# A nanobody against an Activator of Hsp90 ATPase homologue

The target is the Activator of Hsp90 ATPase homologue 1/2-like C-terminal domain-containing protein from Streptomyces.

Target sequence: MAEQIPPGTSTSHGDTHTVRFVVPLAHPEERVWLALTTPGGLRGWLAEAEVLQARLGGAVTLRWLNTKPATVVSGTVTAWDVERIVEYTVEVHGRMRFHIEPGGPPGSTVLRFTNEFRGTDDLRLDCLAGWHDHFTYLADFLDGRAADWAAWSRERWQDLRDRYEARDFGAT

Starting nanobody, numbered sequentially rather than by an antibody scheme: EVQLVESGGGLVQPGRSLTLSCAASGFTGIIAFMGWYRQAPGKQRELVAAINLRETDYADSVKGRFTISRDNAKNSIYLQMNSLRPEDTALYYCAARLGFFSRDYWGQGTQVTVSS

Every structure here is a prediction, and every verdict on binding is computed from the modelled interface rather than measured.

## CDR1 and the middle of CDR3

The first trial makes the mutation Thr28Asn in the binder's CDR1, where threonine rests against target Asp15 and Gly119. The change is predicted to be neutral. Asparagine only grazes Asp15, which suggests that the threonine contacts contribute little. The starting design remains the running best.

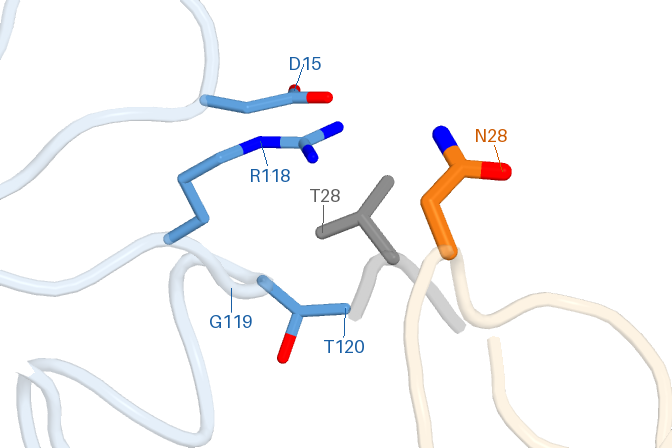
Thr28Asn is shown with the old side chain in gray, the new one in orange, and target Asp15, Arg118, Gly119 and Thr120 in blue. These views use one predicted model apiece and draw its polar contacts as dashes; only those that persist from model to model count as bonds in the text.

The second trial combines Phe33Ala in CDR1 with Phe100Leu in CDR3. Binder Phe33 lies on target Pro69, while Phe100 contacts target Trp64, Thr71, His93 and Trp131 and makes a backbone hydrogen bond to His93. The pair is predicted to be beneficial and becomes the running best. Ala33 scarcely reaches Pro69, and Leu100 keeps the hydrogen bond and every partner except Trp131. Smaller side chains may let the loops settle more easily, although neither mutation can be credited alone.

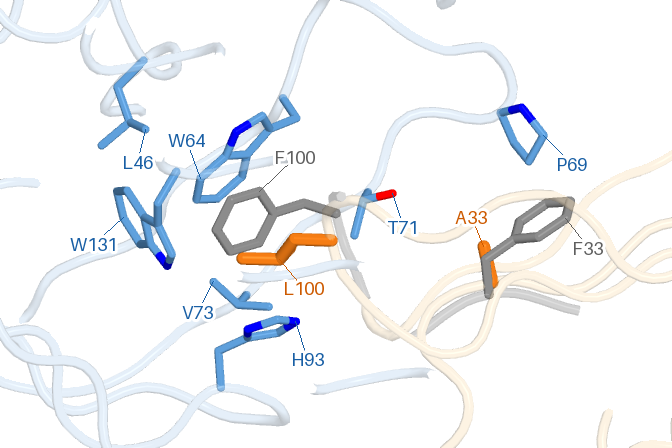
Phe33Ala and Phe100Leu are shown with target Trp64, Pro69, Thr71, His93 and Trp131.

Next comes Leu98Tyr, at a CDR3 position where leucine now only brushes target Val92. This mutation is predicted to be helpful and is carried forward. Tyrosine lies against target Thr120 and Leu123 and forms a hydrogen bond to the Thr120 backbone. Its longer reach probably fills underused space, with the ring supplying a broad surface for Leu123 and the hydroxyl suiting the polar loop nearby.

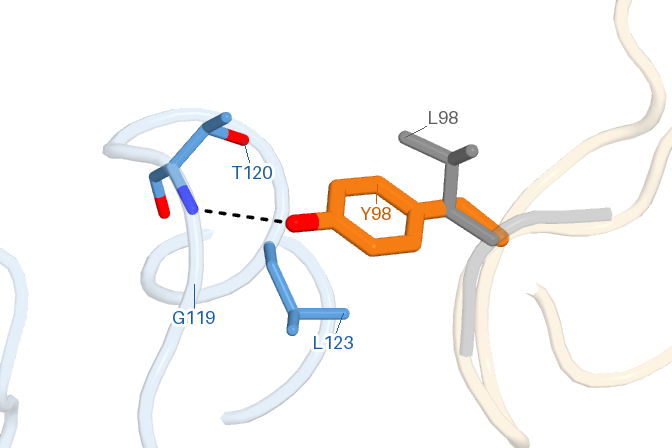
Leu98Tyr is shown beside target Gly119, Thr120 and Leu123.

## The CDR3 tip and the target helices

Phe101Tyr and Ser102Asn change adjacent CDR3 residues. Binder Phe101 sits among target Trp64, His93, Cys127, Gly130, Trp131 and His134, with backbone hydrogen bonds to Arg154 and Trp157. Binder Ser102 hydrogen bonds to target Asp126 and, through its backbone, to Arg154. Together the mutations are predicted to be strongly deleterious, and both are dropped.

Tyr101 finds hydrogen bonds to target Asn115 and Trp131 but leaves Trp64, His93 and His134. Asn102 meets target Trp152 and gives up Asp126. The added hydroxyl may displace the ring from a snug, largely aromatic pocket, though the asparagine could share the blame.

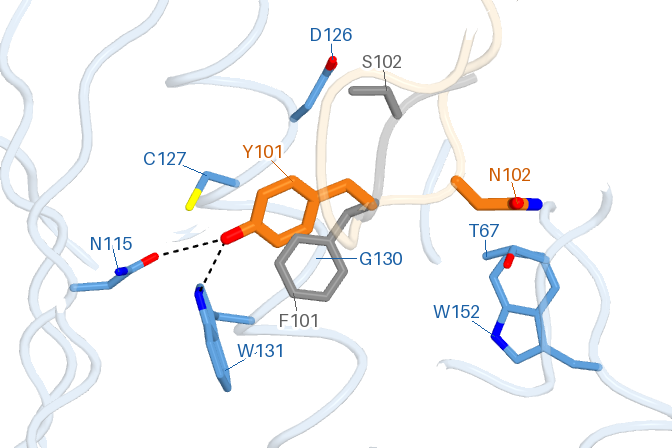
Phe101Tyr and Ser102Asn are shown with target Asn115, Asp126, Cys127, Gly130, Trp131 and Trp152.

Ser102Gly, made alone, removes the binder side chain that bonds to target Asp126. It is predicted to be harmful, so serine stays. Glycine has only glancing contact with target Asp126, Arg154 and Trp157, and the backbone bonds from binder positions 101 and 102 to Arg154 disappear. Serine probably offers both a compact polar contact and a restraint on loop shape that flexible glycine lacks.

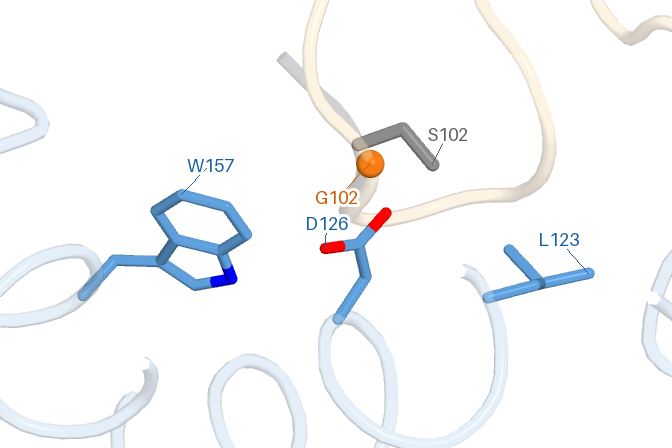
Ser102Gly is shown near target Leu123, Asp126 and Trp157.

The sixth trial joins Ala32Trp in CDR1 to Gly99Ile and Arg103Asn in CDR3. Ala32 lightly touches target Thr71 and Val92, and Gly99 skims target Val92, His93 and Leu123. Arg103 forms a salt bridge with target Asp126 and lies against Arg154, close to the like charge of Arg161. The combination is predicted to be severely harmful and is discarded. The complex has no reliable modelled arrangement, so contacts cannot explain the result. Crowding at the formerly small residues and loss of the salt bridge are both plausible causes.

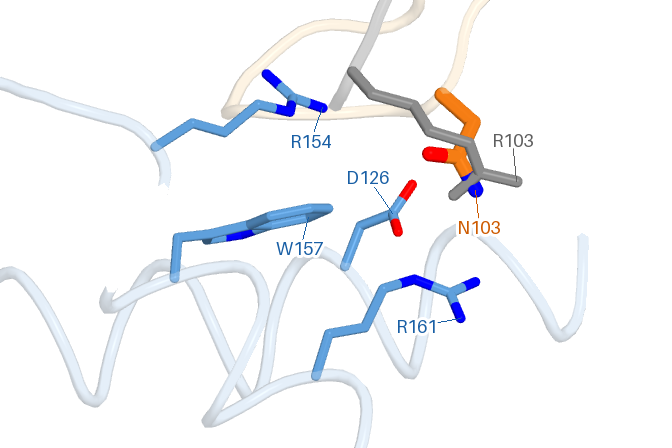
Arg103Asn is shown with target Asp126, Arg154, Trp157 and Arg161.

Gly29Ser in CDR1 then accompanies two reversions, Tyr98Leu and Leu100Phe. Gly29 has no consistent partner, Tyr98 engages target Thr120 and Leu123, and Leu100 contacts target Trp64, Val73 and His93. This set is predicted to be deleterious, leaving the running best unchanged. Ser29 just reaches target Arg118, and Phe100 retains the leucine's partners while adding target Thr71. Leu98, however, loses the tyrosine's hydrogen bond and close packing. That loss is the likeliest cause, given the earlier result for Leu98Tyr alone.

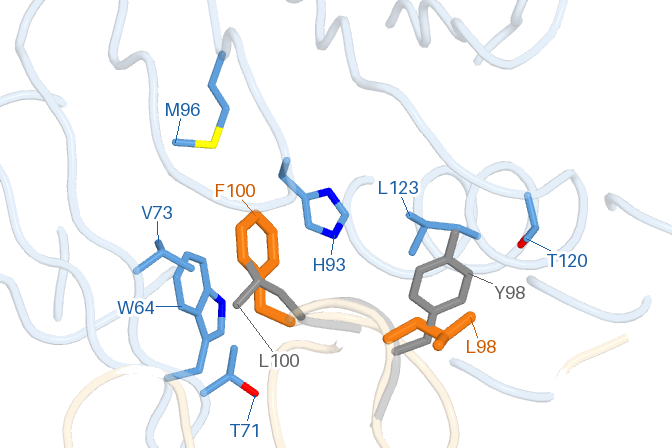
Tyr98Leu and Leu100Phe are shown with target Trp64, Thr71, Val73, His93, Thr120 and Leu123.

Another trial pairs Asn52Trp in CDR2 with Phe101Ile. Binder Asn52 bonds to the backbone of target Ala70 and touches Val72, while Phe101 fills the pocket around target Trp131. The pair is predicted to be highly deleterious and is not kept. No dependable placement of the binder emerges, so the cause is uncertain. Branched isoleucine may fit poorly where a flat ring sat, or tryptophan may be too large at position 52.

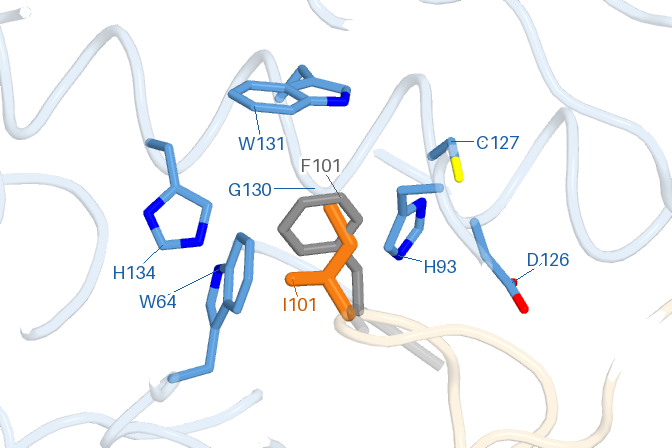
Phe101Ile is shown among target Trp64, His93, Cys127, Gly130, Trp131 and His134.

## CDR2 and the start of CDR3

The ninth trial makes Arg54Val and Glu55Thr in CDR2 and Arg97His in CDR3. Arg54 hydrogen bonds to target Thr61 and Ser74 and rests on Val72, and Glu55 forms a salt bridge with target Arg63. Arg97 bonds to target Thr67 and the Pro69 backbone, but sits near the positive charge of target Arg154. The three together are predicted to be beneficial, giving a new running best.

Val54 now lies on target Val72 and Val73, while Thr55 hardly touches Arg63. His97 keeps the bond to the Pro69 backbone and fits against target Pro69 and Thr71, and binder framework residue Tyr37 gains contact with target Lys68. Nonpolar packing on the strand and relief of charge repulsion may outweigh the lost polar bonds, but the individual contributions are unresolved.

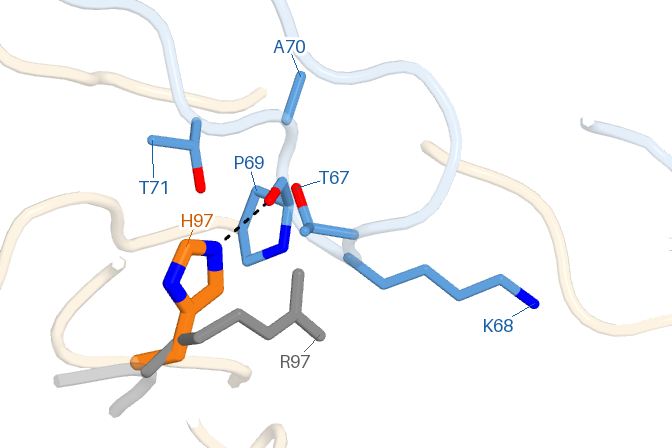
Arg97His is shown beside target Thr67, Lys68, Pro69, Ala70 and Thr71.

Tyr98Arg replaces a ring whose main partner in this running best is target Leu123. The mutation is predicted to be harmless but brings no advantage, and tyrosine is retained. Arginine preserves the Leu123 contact and adds salt bridges to target Asp122 and Asp126, while binder His97 loses its hold on target Pro69. That shift, or the cost of stripping water from charged groups, may cancel the gain.

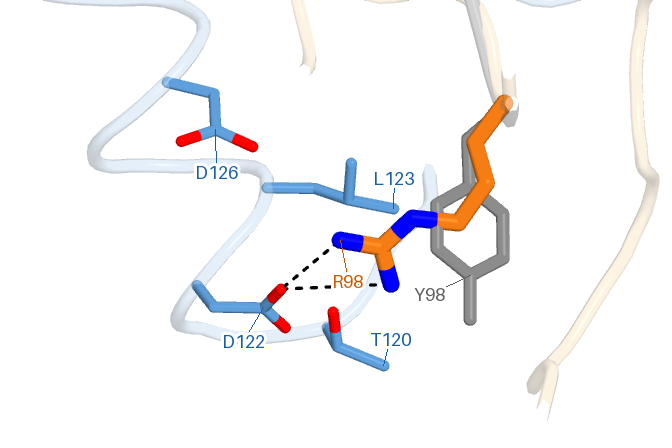
Tyr98Arg is shown with target Thr120, Asp122, Leu123 and Asp126.

## The flanks of CDR3 and the neighbouring loops

Asn52Tyr and Ser102Asp are tried together. At this stage binder Asn52 rests on target Val72, and Ser102 makes its backbone bond to target Arg154. The result is predicted to be very harmful, and neither mutation is adopted. Tyr52 contacts target Ala70 and Val72, but binder Val54 loses Val72, and Asp102 no longer bonds to Arg154. A carboxylate near target Asp126 may be repelled, and the tyrosine may also disturb CDR2.

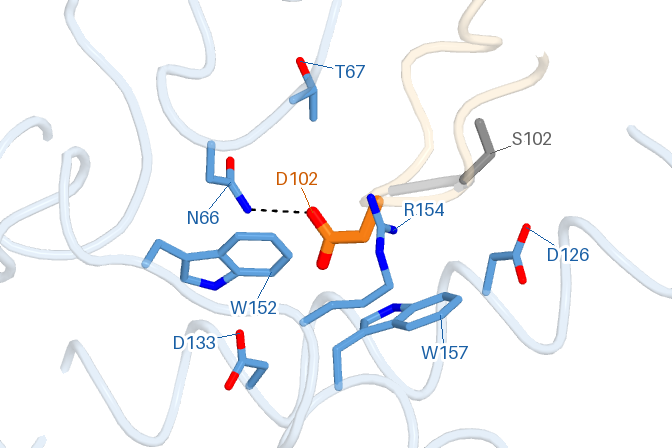
Ser102Asp is shown with target Asp126, Asp133, Trp152, Arg154 and Trp157.

The twelfth trial makes Arg103Val and Asp104Thr in CDR3. Arg103 now only skirts target Asp126, Arg154 and Trp157, whereas Asp104 forms a salt bridge with Arg154. These mutations are predicted to be deleterious and are set aside. Val103 lies against Arg154 and Trp157, and Thr104 turns to target Lys68, bonding to its backbone. The new contacts probably fail to repay the loss of the salt bridge and of binder His97's bond to target Pro69.

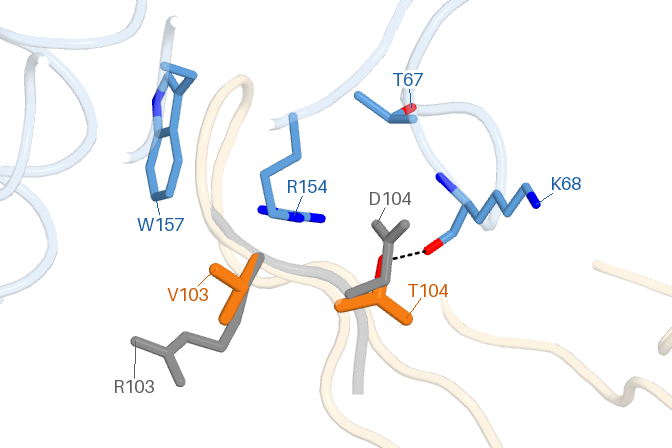
Arg103Val and Asp104Thr are shown with target Thr67, Lys68, Arg154 and Trp157.

Met34Val in CDR1 comes with Ser102His. Methionine has only faint contact with target Pro69, and serine supplies the backbone bond to target Arg154. This trial is predicted to be strongly harmful, so the running best stands. Val34 is as marginal a contact as methionine, while His102 loses the bond and merely brushes target Trp157. An oversized residue at 102 is the simplest explanation, although valine could also alter the nanobody's internal packing.

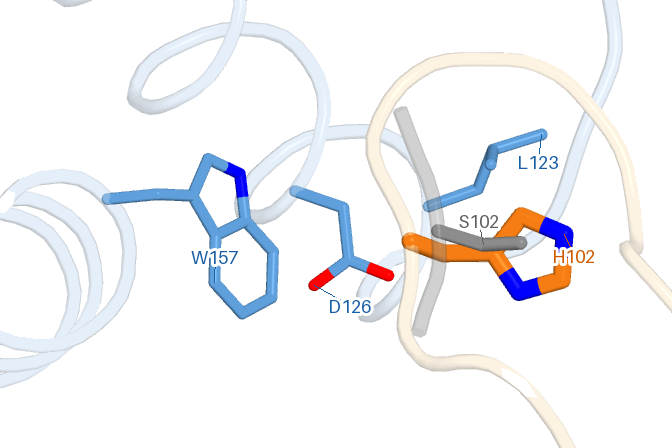
Ser102His is shown near target Leu123, Asp126 and Trp157.

Ala95Trp, at the base of CDR3, is combined with Ser102Arg. Alanine sits just within reach of target Lys68 and Pro69, and the serine backbone bonds to target Arg154. The pair is predicted to be severely deleterious and is rejected. The modelled complex is too uncertain to yield contacts. Either large side chain might crowd the interface, and arginine could also be repelled by Arg154.

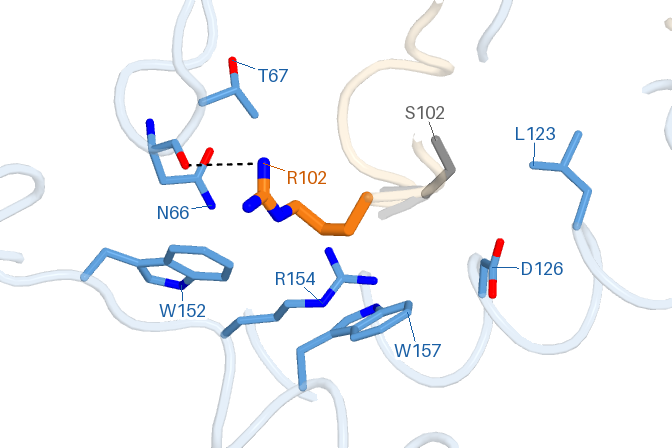
Ser102Arg is shown with target Asp126, Trp152, Arg154 and Trp157.

## Around target Val92 and Pro69

Ala32Gly removes a CDR1 methyl group that lightly touches target Val92. Its effect is predicted to be neutral, and alanine stays. Glycine makes no lasting contact, while binder Leu53 comes to rest on Val92. The methyl group appears to add little to the interface.

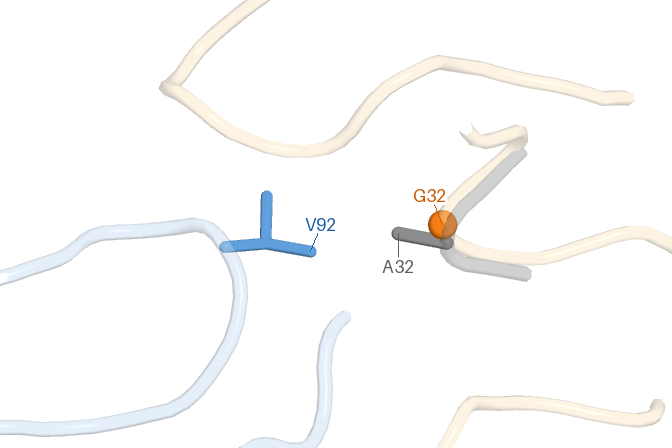
Ala32Gly is shown beside target Val92.

Ala95Val and Arg103Trp alter both sides of CDR3. Ala95 has slight contact with target Lys68 and Pro69, as Arg103 does with target Asp126, Arg154 and Trp157. The combination is predicted to be harmful and is not carried forward. Val95 presses on Pro69, and Trp103 lies against target Trp152 and Arg154, but binder His97 loses both its bond and its packing with Pro69. The added bulk may displace an existing contact that is worth more than the new ones.

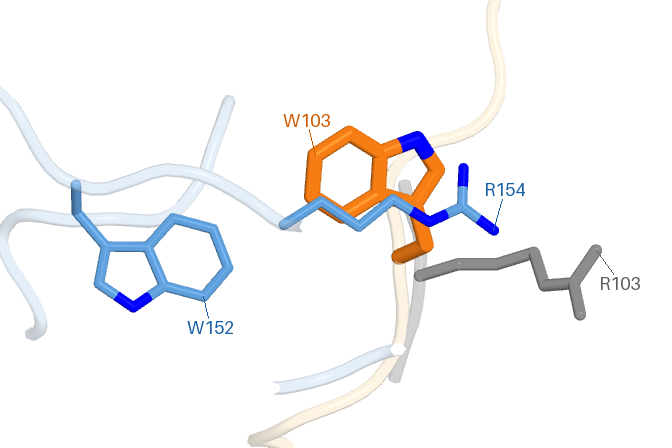
Arg103Trp is shown with target Trp152 and Arg154.

Ala33Gln in CDR1 is paired with the CDR2 reversion Val54Arg. Ala33 now sits against target Pro69, and Val54 against target Val72 and Val73. Together they are predicted to be highly deleterious, and both are dropped. Gln33 bonds to the Pro69 backbone, and Arg54 regains its bonds to target Thr61 and Ser74. However, the packing on Val72 and Val73 disappears, and binder Tyr37 leaves target Lys68 and Pro69. The hydrogen bonds seem a poor exchange for close fit, though the trial does not separate the two mutations.

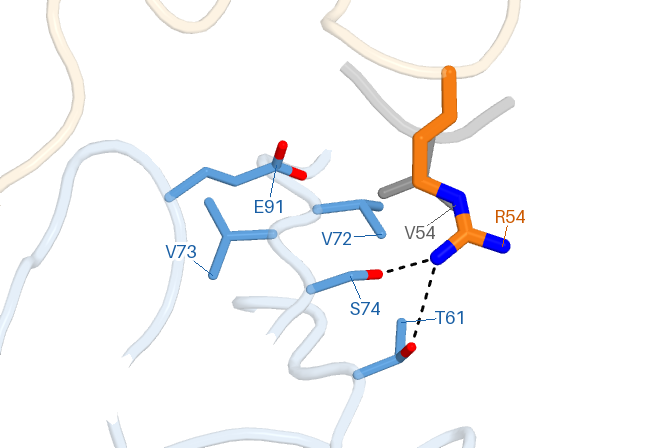
Val54Arg is shown with target Thr61, Val72, Val73, Ser74 and Glu91.

## The interface as a whole

The overall best is the design from the ninth trial, carrying Phe33Ala, Arg54Val, Glu55Thr, Arg97His, Leu98Tyr and Phe100Leu. Its interface is modelled with confidence, and its predicted binding is far better than that of the starting nanobody.

Final sequence: EVQLVESGGGLVQPGRSLTLSCAASGFTGIIAAMGWYRQAPGKQRELVAAINLVTTDYADSVKGRFTISRDNAKNSIYLQMNSLRPEDTALYYCAAHYGLFSRDYWGQGTQVTVSS

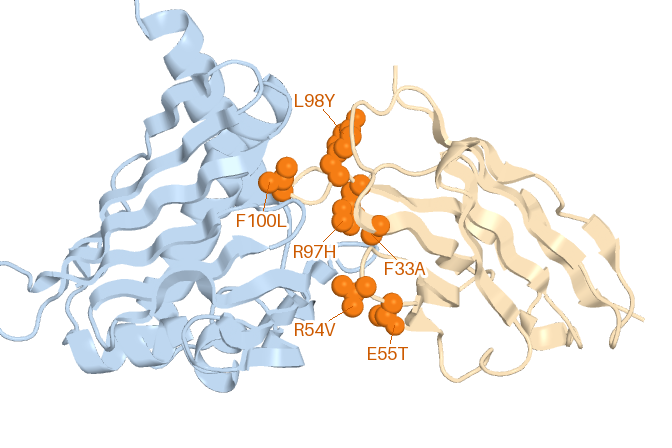
The final complex is shown with the target in pale blue, the binder in pale orange and the side chains that differ from the start as orange spheres.

The predictions favor a binder centred on CDR3. Phe101 fills the pocket lined by target Trp64, His93, Cys127, Gly130, Trp131 and His134, and Leu100 lies alongside on target Val92, His93, Phe117, Leu123 and Cys127. Binder position 98 suits a long side chain that reaches target Leu123, with tyrosine and arginine faring about equally. Small, polar Ser102 and acidic Asp104 hold target Arg154 through a backbone hydrogen bond and a salt bridge, respectively.

Around target Lys68 and Pro69, the favored arrangement combines binder Ala33, Ala50 and His97 with the framework aromatics Tyr37 and Trp106. On the target strands, binder Val54 gives Val72 and Val73 a compact nonpolar partner, and binder Asp57 pairs with target Arg63. Binder positions 28 and 32 tolerate the modest changes tried alone.

The predictions argue against replacing binder Phe101 or Ser102, enlarging the small residues at 32, 33, 95 and 99, or placing a large aromatic at 52. Apart from Ser102Gly, these warnings rest on combined mutations. Overall, they favor preserving close fit in the aromatic pocket and around target Pro69 over adding hydrogen bonds or bulk at its expense.